Side-chain substitutions in a minibinder against an IDEAL domain-containing protein

The target was an IDEAL domain-containing protein from Bacillaceae.

Target sequence: MNQLHQQSLYQKGDWVKGKSVHDELIHGYVESVNNYLGTIKIFVLECDNPETVGKTIETFQNRIAQLEEPDFEKDESYLLNLIEVSLITKDKEWFMELSDQLNQLRNESEEVIPC

Starting binder sequence: GLSRKELDRRYDELQEQGKRDFEELLKRIDLNDPEHAEAVSLALALAEAAHAARSGRPPRREVSNQEYLRILAFAKRNGITSKQLINFAWNLAN

Folding the sequences together gives this model.
């Protein structure tokens, strides 16, 4: 009785990527998991089929994966979050440091030229 | 890169923008919704961990990469930014 090879890897709220049963490329988050059937319901945030965006779809767990961990030190979104923390904690010195890091990150993205 | 003088001005502008962002999210976040409450709780934990790290202290709660991605997913679904959510969560708690 081999039901699933991936047991309990997914939980509600996990950000995932993969393919729908119609081979649509999807990014979204997990709404529910059925480990008995090996299926998973995903709220679709991004899809190569725009009609699927904003819908909940059901697909097989073996057709999806958790998103790869971002490099928090180089992730622009994470750096922007740290800048917000510097603002709400009124740490102006840290704000200046983080803003310089953000500028460096954006320059590296646009012009792949190491210094 | 912005000059130091321009960064000073931007710091002050962003402080004022934070106040407006907080008032806007008060209208949009429903803490009776368990998903909203979880997202706010995670955003607060992220801010507290970052603040602790800046202060040379260990964080009281670590936020996993998947939990961080849940913050991003919530923000995107609701047409806001994680910065706005972090600002909201911190000001609500403090």
């Amino acid at each position: 009785m081999n039901q699933l090879h991936q047991q309990s890897l997914y939980q509600k709220g996990d950000w995932v990527k993969g393919k729908s049963v119609h081979d649509e490329l999807i990014h979204g988050y997990v709404e529910s998991v059925n480990n008995y059937l090996g299926t998973i319901k995903i709220f679709v945030l991004e899809c190569d089929n725009p009609e699927t965006v904003g819908k909940t779809i059901e697909t097989f767990q073996n057709r999806i994966a958790q998103l790869e961990e971002p490099d928090f030190e180089k992730d622009e979104s994470y750096l922007l979050n740290l800048i917000e923390v510097s603002l709400i904690t009124k740490d102006k010195e840290w704000f200046m440091e983080l803003s310089d890091q953000l500028n460096q990150l954006r320059n590296e993205s646009e012009e792949v030229i190491p210094c | 890169g912005l000059s130091r003088k321009e960064l000073d001005r931007r710091y002050d502008e962003l402080q004022e923008q934070g106040k407006r962002d907080f008032e806007e999210l008060l209208k949009r976040i429903d803490l009776n919704d368990p998903e909203h409450a979880e997202a706010v709780s995670l955003a607060l934990a992220l801010a507290e961990a970052a603040h602790a790290a800046r202060s040379g202290r260990p964080p009281r709660r670590e936020v996993s990469n998947q939990e961080y991605l849940r913050i991003l997913a919530f923000a995107k679904r609701n047409g806001i930014t994680s910065k706005q959510l972090i600002n909201f969560a911190w000001n609500l708690a403090n």

All structures and effects on binding described here were inferred by computation, not observed in experiments.

Trial 1. Arg70Gln, in the binder's third helix, replaced an arginine that lay against target Gly13 and formed a salt bridge with Asp14. Predicted affinity rose, and the variant became the parent sequence. Gln70 rested on target Phe43, as did binder Ala73, while binder Leu69 reached target Leu45 and Phe72. The shorter, neutral side chain may have let the helix settle onto this hydrophobic surface, outweighing the lost salt bridge.

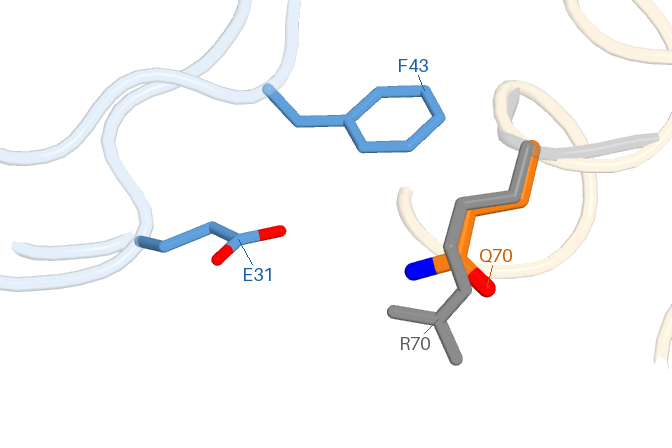
Arg70Gln near target Glu31 and Phe43, with the old binder laid onto the new pose; the old side chain is gray, the new one orange and target residues blue. In every panel, a dashed line is a polar contact in that particular model; the text goes by what most predictions agree on, which may be fewer bonds.

Trial 2. Asn65Lys in the third helix was paired with Lys83Ala in the fourth. Asn65 had touched target Phe72, while Lys83 had formed a salt bridge with target Glu84 and a backbone hydrogen bond to Asn81. The pair was predicted to strengthen binding and was carried forward. Lys65 kept the Phe72 contact and added a salt bridge to target Glu69; Ala83 retained the backbone bond and still touched Glu84. Binder Lys76 also met target Val53. The new charge pair may have helped, but neither substitution was tested alone.

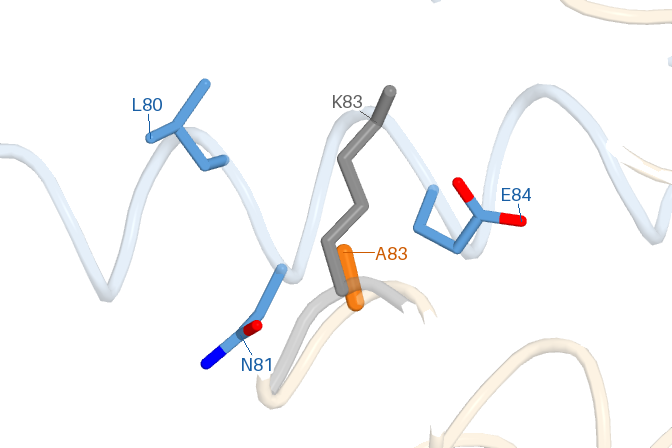
Lys83Ala beside target Leu80, Asn81 and Glu84.

Trial 3. Gln66Arg changed a third-helix glutamine that leaned on target Tyr29. Predicted affinity stayed about the same, so the parent sequence was retained. Arg66 kept Tyr29, reached target Phe43 and formed a salt bridge with Glu31. Such bridges often bring little net benefit, because both charges must shed water and a flexible side chain must become ordered, which may have applied here.

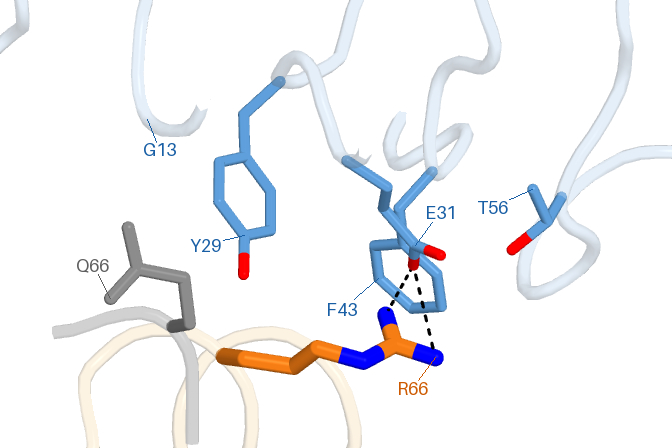
Gln66Arg with target Tyr29, Glu31 and Phe43.

Trial 4. Ala83Tyr placed an aromatic ring in the fourth helix, where alanine touched target Glu84 and hydrogen-bonded through its backbone to Asn81. Predicted affinity fell sharply, and the substitution was dropped. The variant could not be placed reliably on the target, leaving its contacts unknown. Since both alanine and flexible lysine had fitted here, the rigid ring probably crowded the facing target helix.

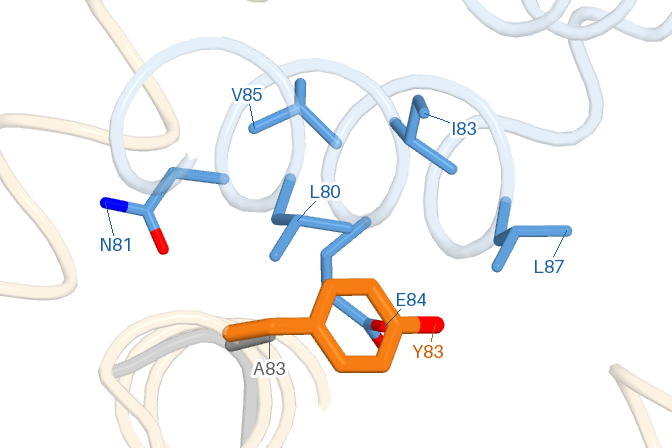
Ala83Tyr, with the variant laid onto the earlier design's pose, near target Leu80, Asn81 and Glu84.

Trial 5. Tyr11Phe removed the hydroxyl from a first-helix ring lying among target Leu87, Lys92 and Phe95. There was little change in predicted affinity, and tyrosine stayed. Phe11 held the same neighbours and added target Lys90 and Asp91, while binder Leu7 reached target Phe95. The ring, common to both residues, appeared sufficient for this contact.

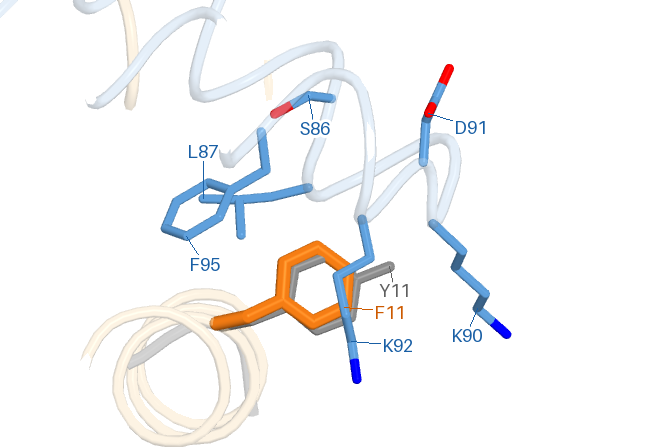
Tyr11Phe among target Leu87, Lys90, Asp91, Lys92 and Phe95.

Trial 6. Arg54Trp and Tyr68Gly were made together. Arg54, in the second helix, had formed salt bridges with target Asp91 and Glu97 and lain against Trp94. Tyr68, in the third, had touched target Tyr78 and hydrogen-bonded to its backbone. The pair was predicted to weaken binding greatly and was discarded. No dependable model of the complex emerged. Lost charge pairing, lost aromatic packing and glycine's tendency to destabilize helices were all plausible causes that this trial could not separate.

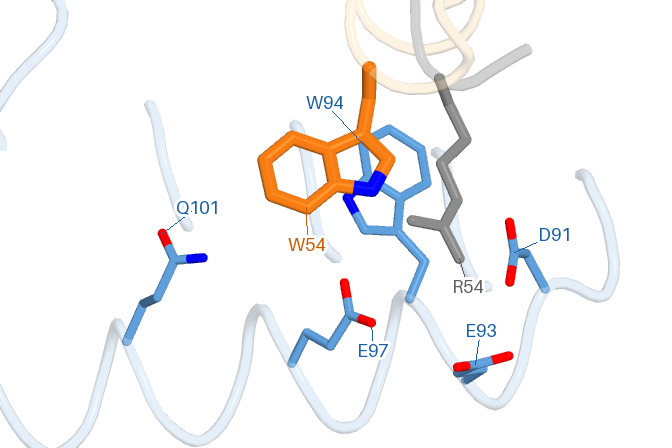
Arg54Trp, with the variant laid onto the earlier design's pose, near target Asp91, Trp94 and Glu97.

Trial 7. Gly1Ser altered the binder's first residue, in a loop that only grazed target Asn103. Predicted affinity held steady, and the parent sequence stood. Serine made equally faint contact, although binder Leu69 picked up target Trp15 elsewhere. The chain end was probably too peripheral for a small side chain to matter.

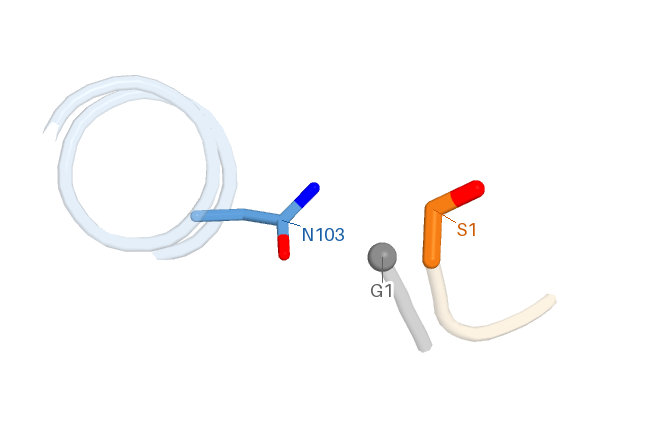
Gly1Ser and target Asn103.

Trial 8. Leu46Trp enlarged a second-helix residue that had no consistent contact with the target. Predicted affinity increased greatly, and Trp46 entered the parent sequence. Its indole ring lay against target Tyr78, Asn81, Leu82 and Val85, while binder Tyr68 lost its hydrogen bond to the Tyr78 backbone. In this sequence background, the larger side chain probably helped by covering a mostly hydrophobic patch beyond leucine's reach.

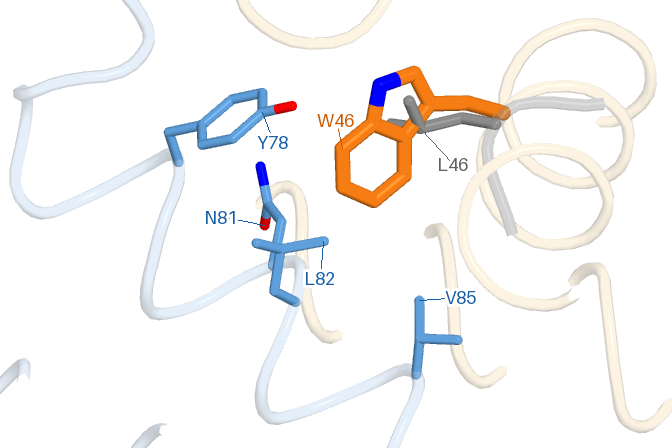
Leu46Trp with target Tyr78, Asn81, Leu82 and Val85.

Trial 9. Leu2Ile, in the opening loop, accompanied Leu14Phe in the first helix. Leu2 had brushed target Asn103, and Leu14 had rested on target Leu87 and Phe95. Together they left predicted affinity essentially unchanged, and neither was kept. Ile2 sat more firmly against Asn103, Phe14 had the same partners as leucine, and binder Arg77 met target Val53. These hydrophobic exchanges seemed to preserve the packing without adding much.

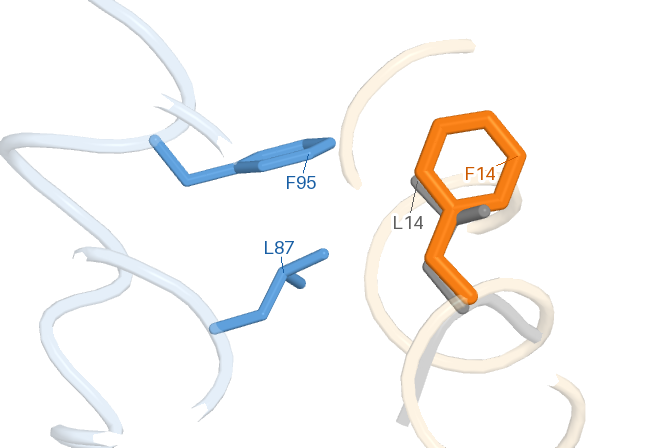
Leu14Phe beside target Leu87 and Phe95.

Trial 10. Leu69Ala shortened a third-helix side chain that contacted target Tyr29, Leu45 and Phe72. A large rise in predicted affinity followed, and the substitution was carried forward. Ala69 nestled against target Trp15 and Leu45. Nearby, binder Lys65 and Gln66 gained hydrogen bonds to the target backbone at Pro70 and Gly13, respectively. Leucine may have propped the helix away from the surface, whereas alanine let its neighbours approach.

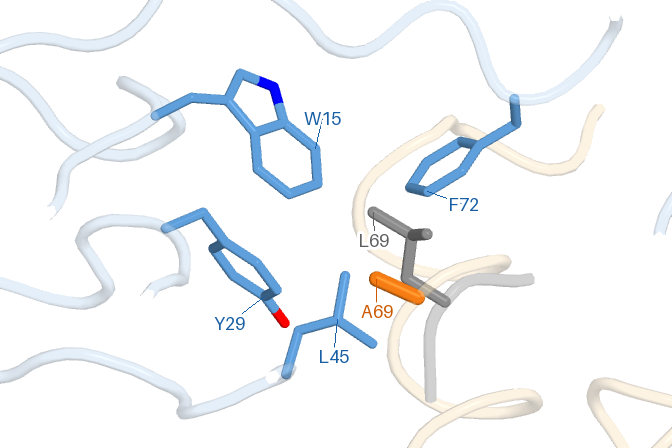
Leu69Ala among target Trp15, Tyr29, Leu45 and Phe72.

Trial 11. Gln66Arg was tried in the updated parent sequence, where Gln66 touched target Gly13, Trp15 and Tyr29 and hydrogen-bonded to the Gly13 backbone. Predicted affinity hardly moved, so glutamine remained. Arg66 kept those neighbours but lost the hydrogen bond, and binder Ala69 gained target Phe72. The salt bridge of trial 3 did not recur. Packing that either side chain could supply seemed to be enough here.

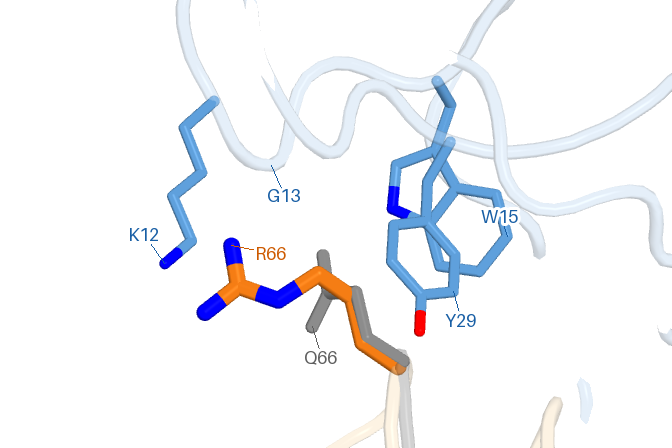
Gln66Arg with target Gly13, Trp15 and Tyr29.

Trial 12. Ala50Lys put a long, charged side chain in the second helix, where alanine touched target Val85. It was predicted neither to strengthen nor to weaken binding appreciably and was not adopted. Lys50 ran along target Leu82 and Val85 and hydrogen-bonded to Tyr78, while binder Trp90 bonded to the backbone of target Ile88. The cost of partly burying a charge may have cancelled these gains.

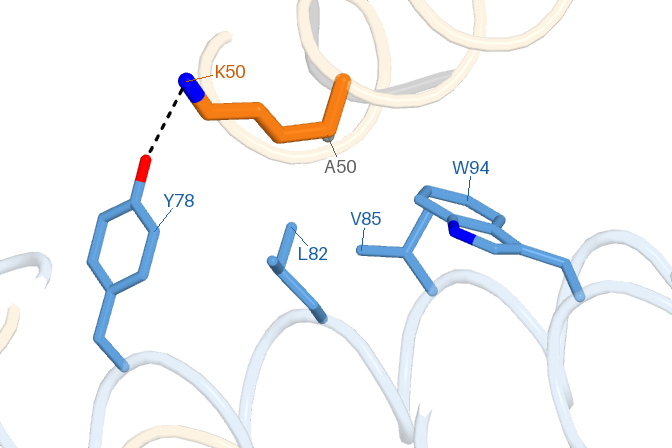
Ala50Lys near target Tyr78, Leu82, Val85 and Trp94.

Trial 13. Arg10Trp replaced a first-helix arginine lying against target Phe95. Predicted affinity remained similar, and the parent sequence kept arginine. Trp10 contacted Phe95 and extended to target Ser99. Arginine's hydrocarbon stem may already have supplied most of the useful packing.

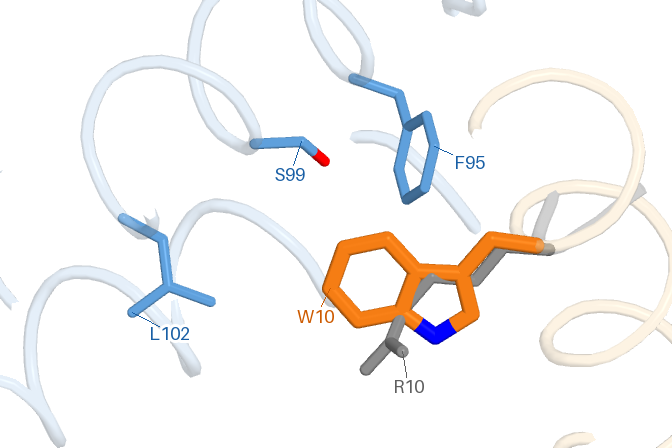
Arg10Trp beside target Phe95, Ser99 and Leu102.

Trial 14. Leu7Val trimmed a first-helix residue that sat on target Met96 and Ser99. With predicted affinity about level, leucine was retained. Val7 touched target Phe95 and Met96, and binder Arg4 came near the similarly charged target Lys92. The site apparently accepted either aliphatic side chain by trading one neighbour for another.

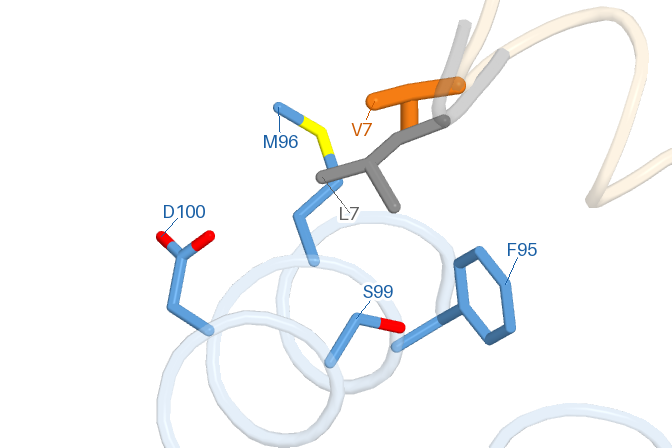
Leu7Val with target Phe95, Met96 and Ser99.

Trial 15. Trp90Tyr exchanged the fourth-helix ring that covered target Ile88 and Thr89. Predicted affinity showed no clear shift, and the substitution was set aside. Tyr90 covered the same residues, suggesting that the smaller aromatic ring was adequate.

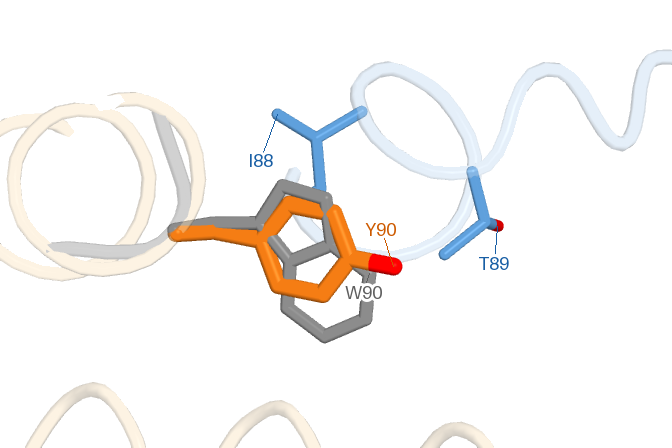
Trp90Tyr beside target Ile88 and Thr89.

Trial 16. Trp46Leu restored the starting residue in the second helix, removing the ring that contacted target Tyr78, Asn81, Leu82 and Val85. Predicted affinity was about unchanged, and the parent sequence kept tryptophan. Leu46 again lacked a stable target contact; binder Trp90 gained a hydrogen bond to the target Ile88 backbone, and binder Arg10 lost target Phe95. These contacts did not explain the contrast with trial 8. Leu69Ala was the only substitution adopted in between, so the fit it allowed may have made tryptophan dispensable.

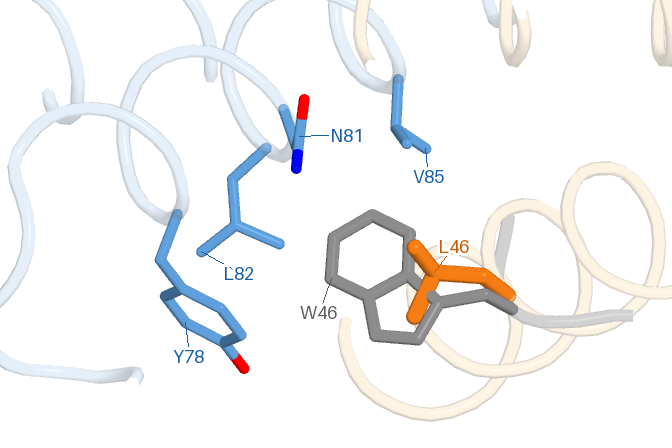
Trp46Leu with target Tyr78, Asn81, Leu82 and Val85.

The best design overall was the parent sequence from trial 10, carrying Leu46Trp, Asn65Lys, Leu69Ala, Arg70Gln and Lys83Ala. Its predicted affinity was far above that of the starting binder, and its interface was modelled with confidence.

Final binder sequence: GLSRKELDRRYDELQEQGKRDFEELLKRIDLNDPEHAEAVSLALAWAEAAHAARSGRPPRREVSKQEYAQILAFAKRNGITSAQLINFAWNLAN

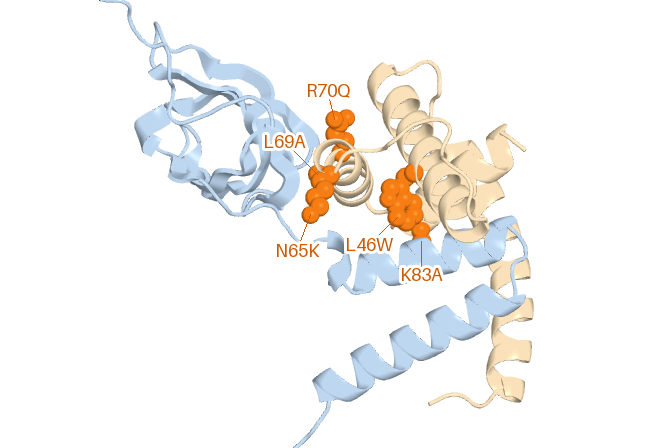
The whole final complex, with the target pale blue, the binder pale orange and side chains that differ from the start as orange spheres.

The predictions favored a third helix fitted closely to target Trp15, Tyr29, Phe43, Leu45 and Phe72. On the binder, that meant small alanine over leucine at position 69 and neutral glutamine over arginine at 70. Lys65, facing target Glu69, and Ala83 were favored as a pair. Tryptophan at 46, covering the patch around target Leu82 and Val85, greatly raised predicted affinity alongside Leu69 but appeared optional alongside Ala69.

Elsewhere, the modelled interface used hydrophobic side chains at binder positions 7, 11 and 14 against target Leu87, Phe95 and Met96, and an aromatic ring at 90 against target Ile88 and Thr89. All tolerated conservative exchanges, while larger side chains at binder positions 10, 50 and 66 brought no clear predicted benefit. The predictions argued against a bulky ring at binder position 83, and against giving up both the positive charge at 54, which paired with target Asp91 and Glu97, and the tyrosine at 68, which lay against target Tyr78.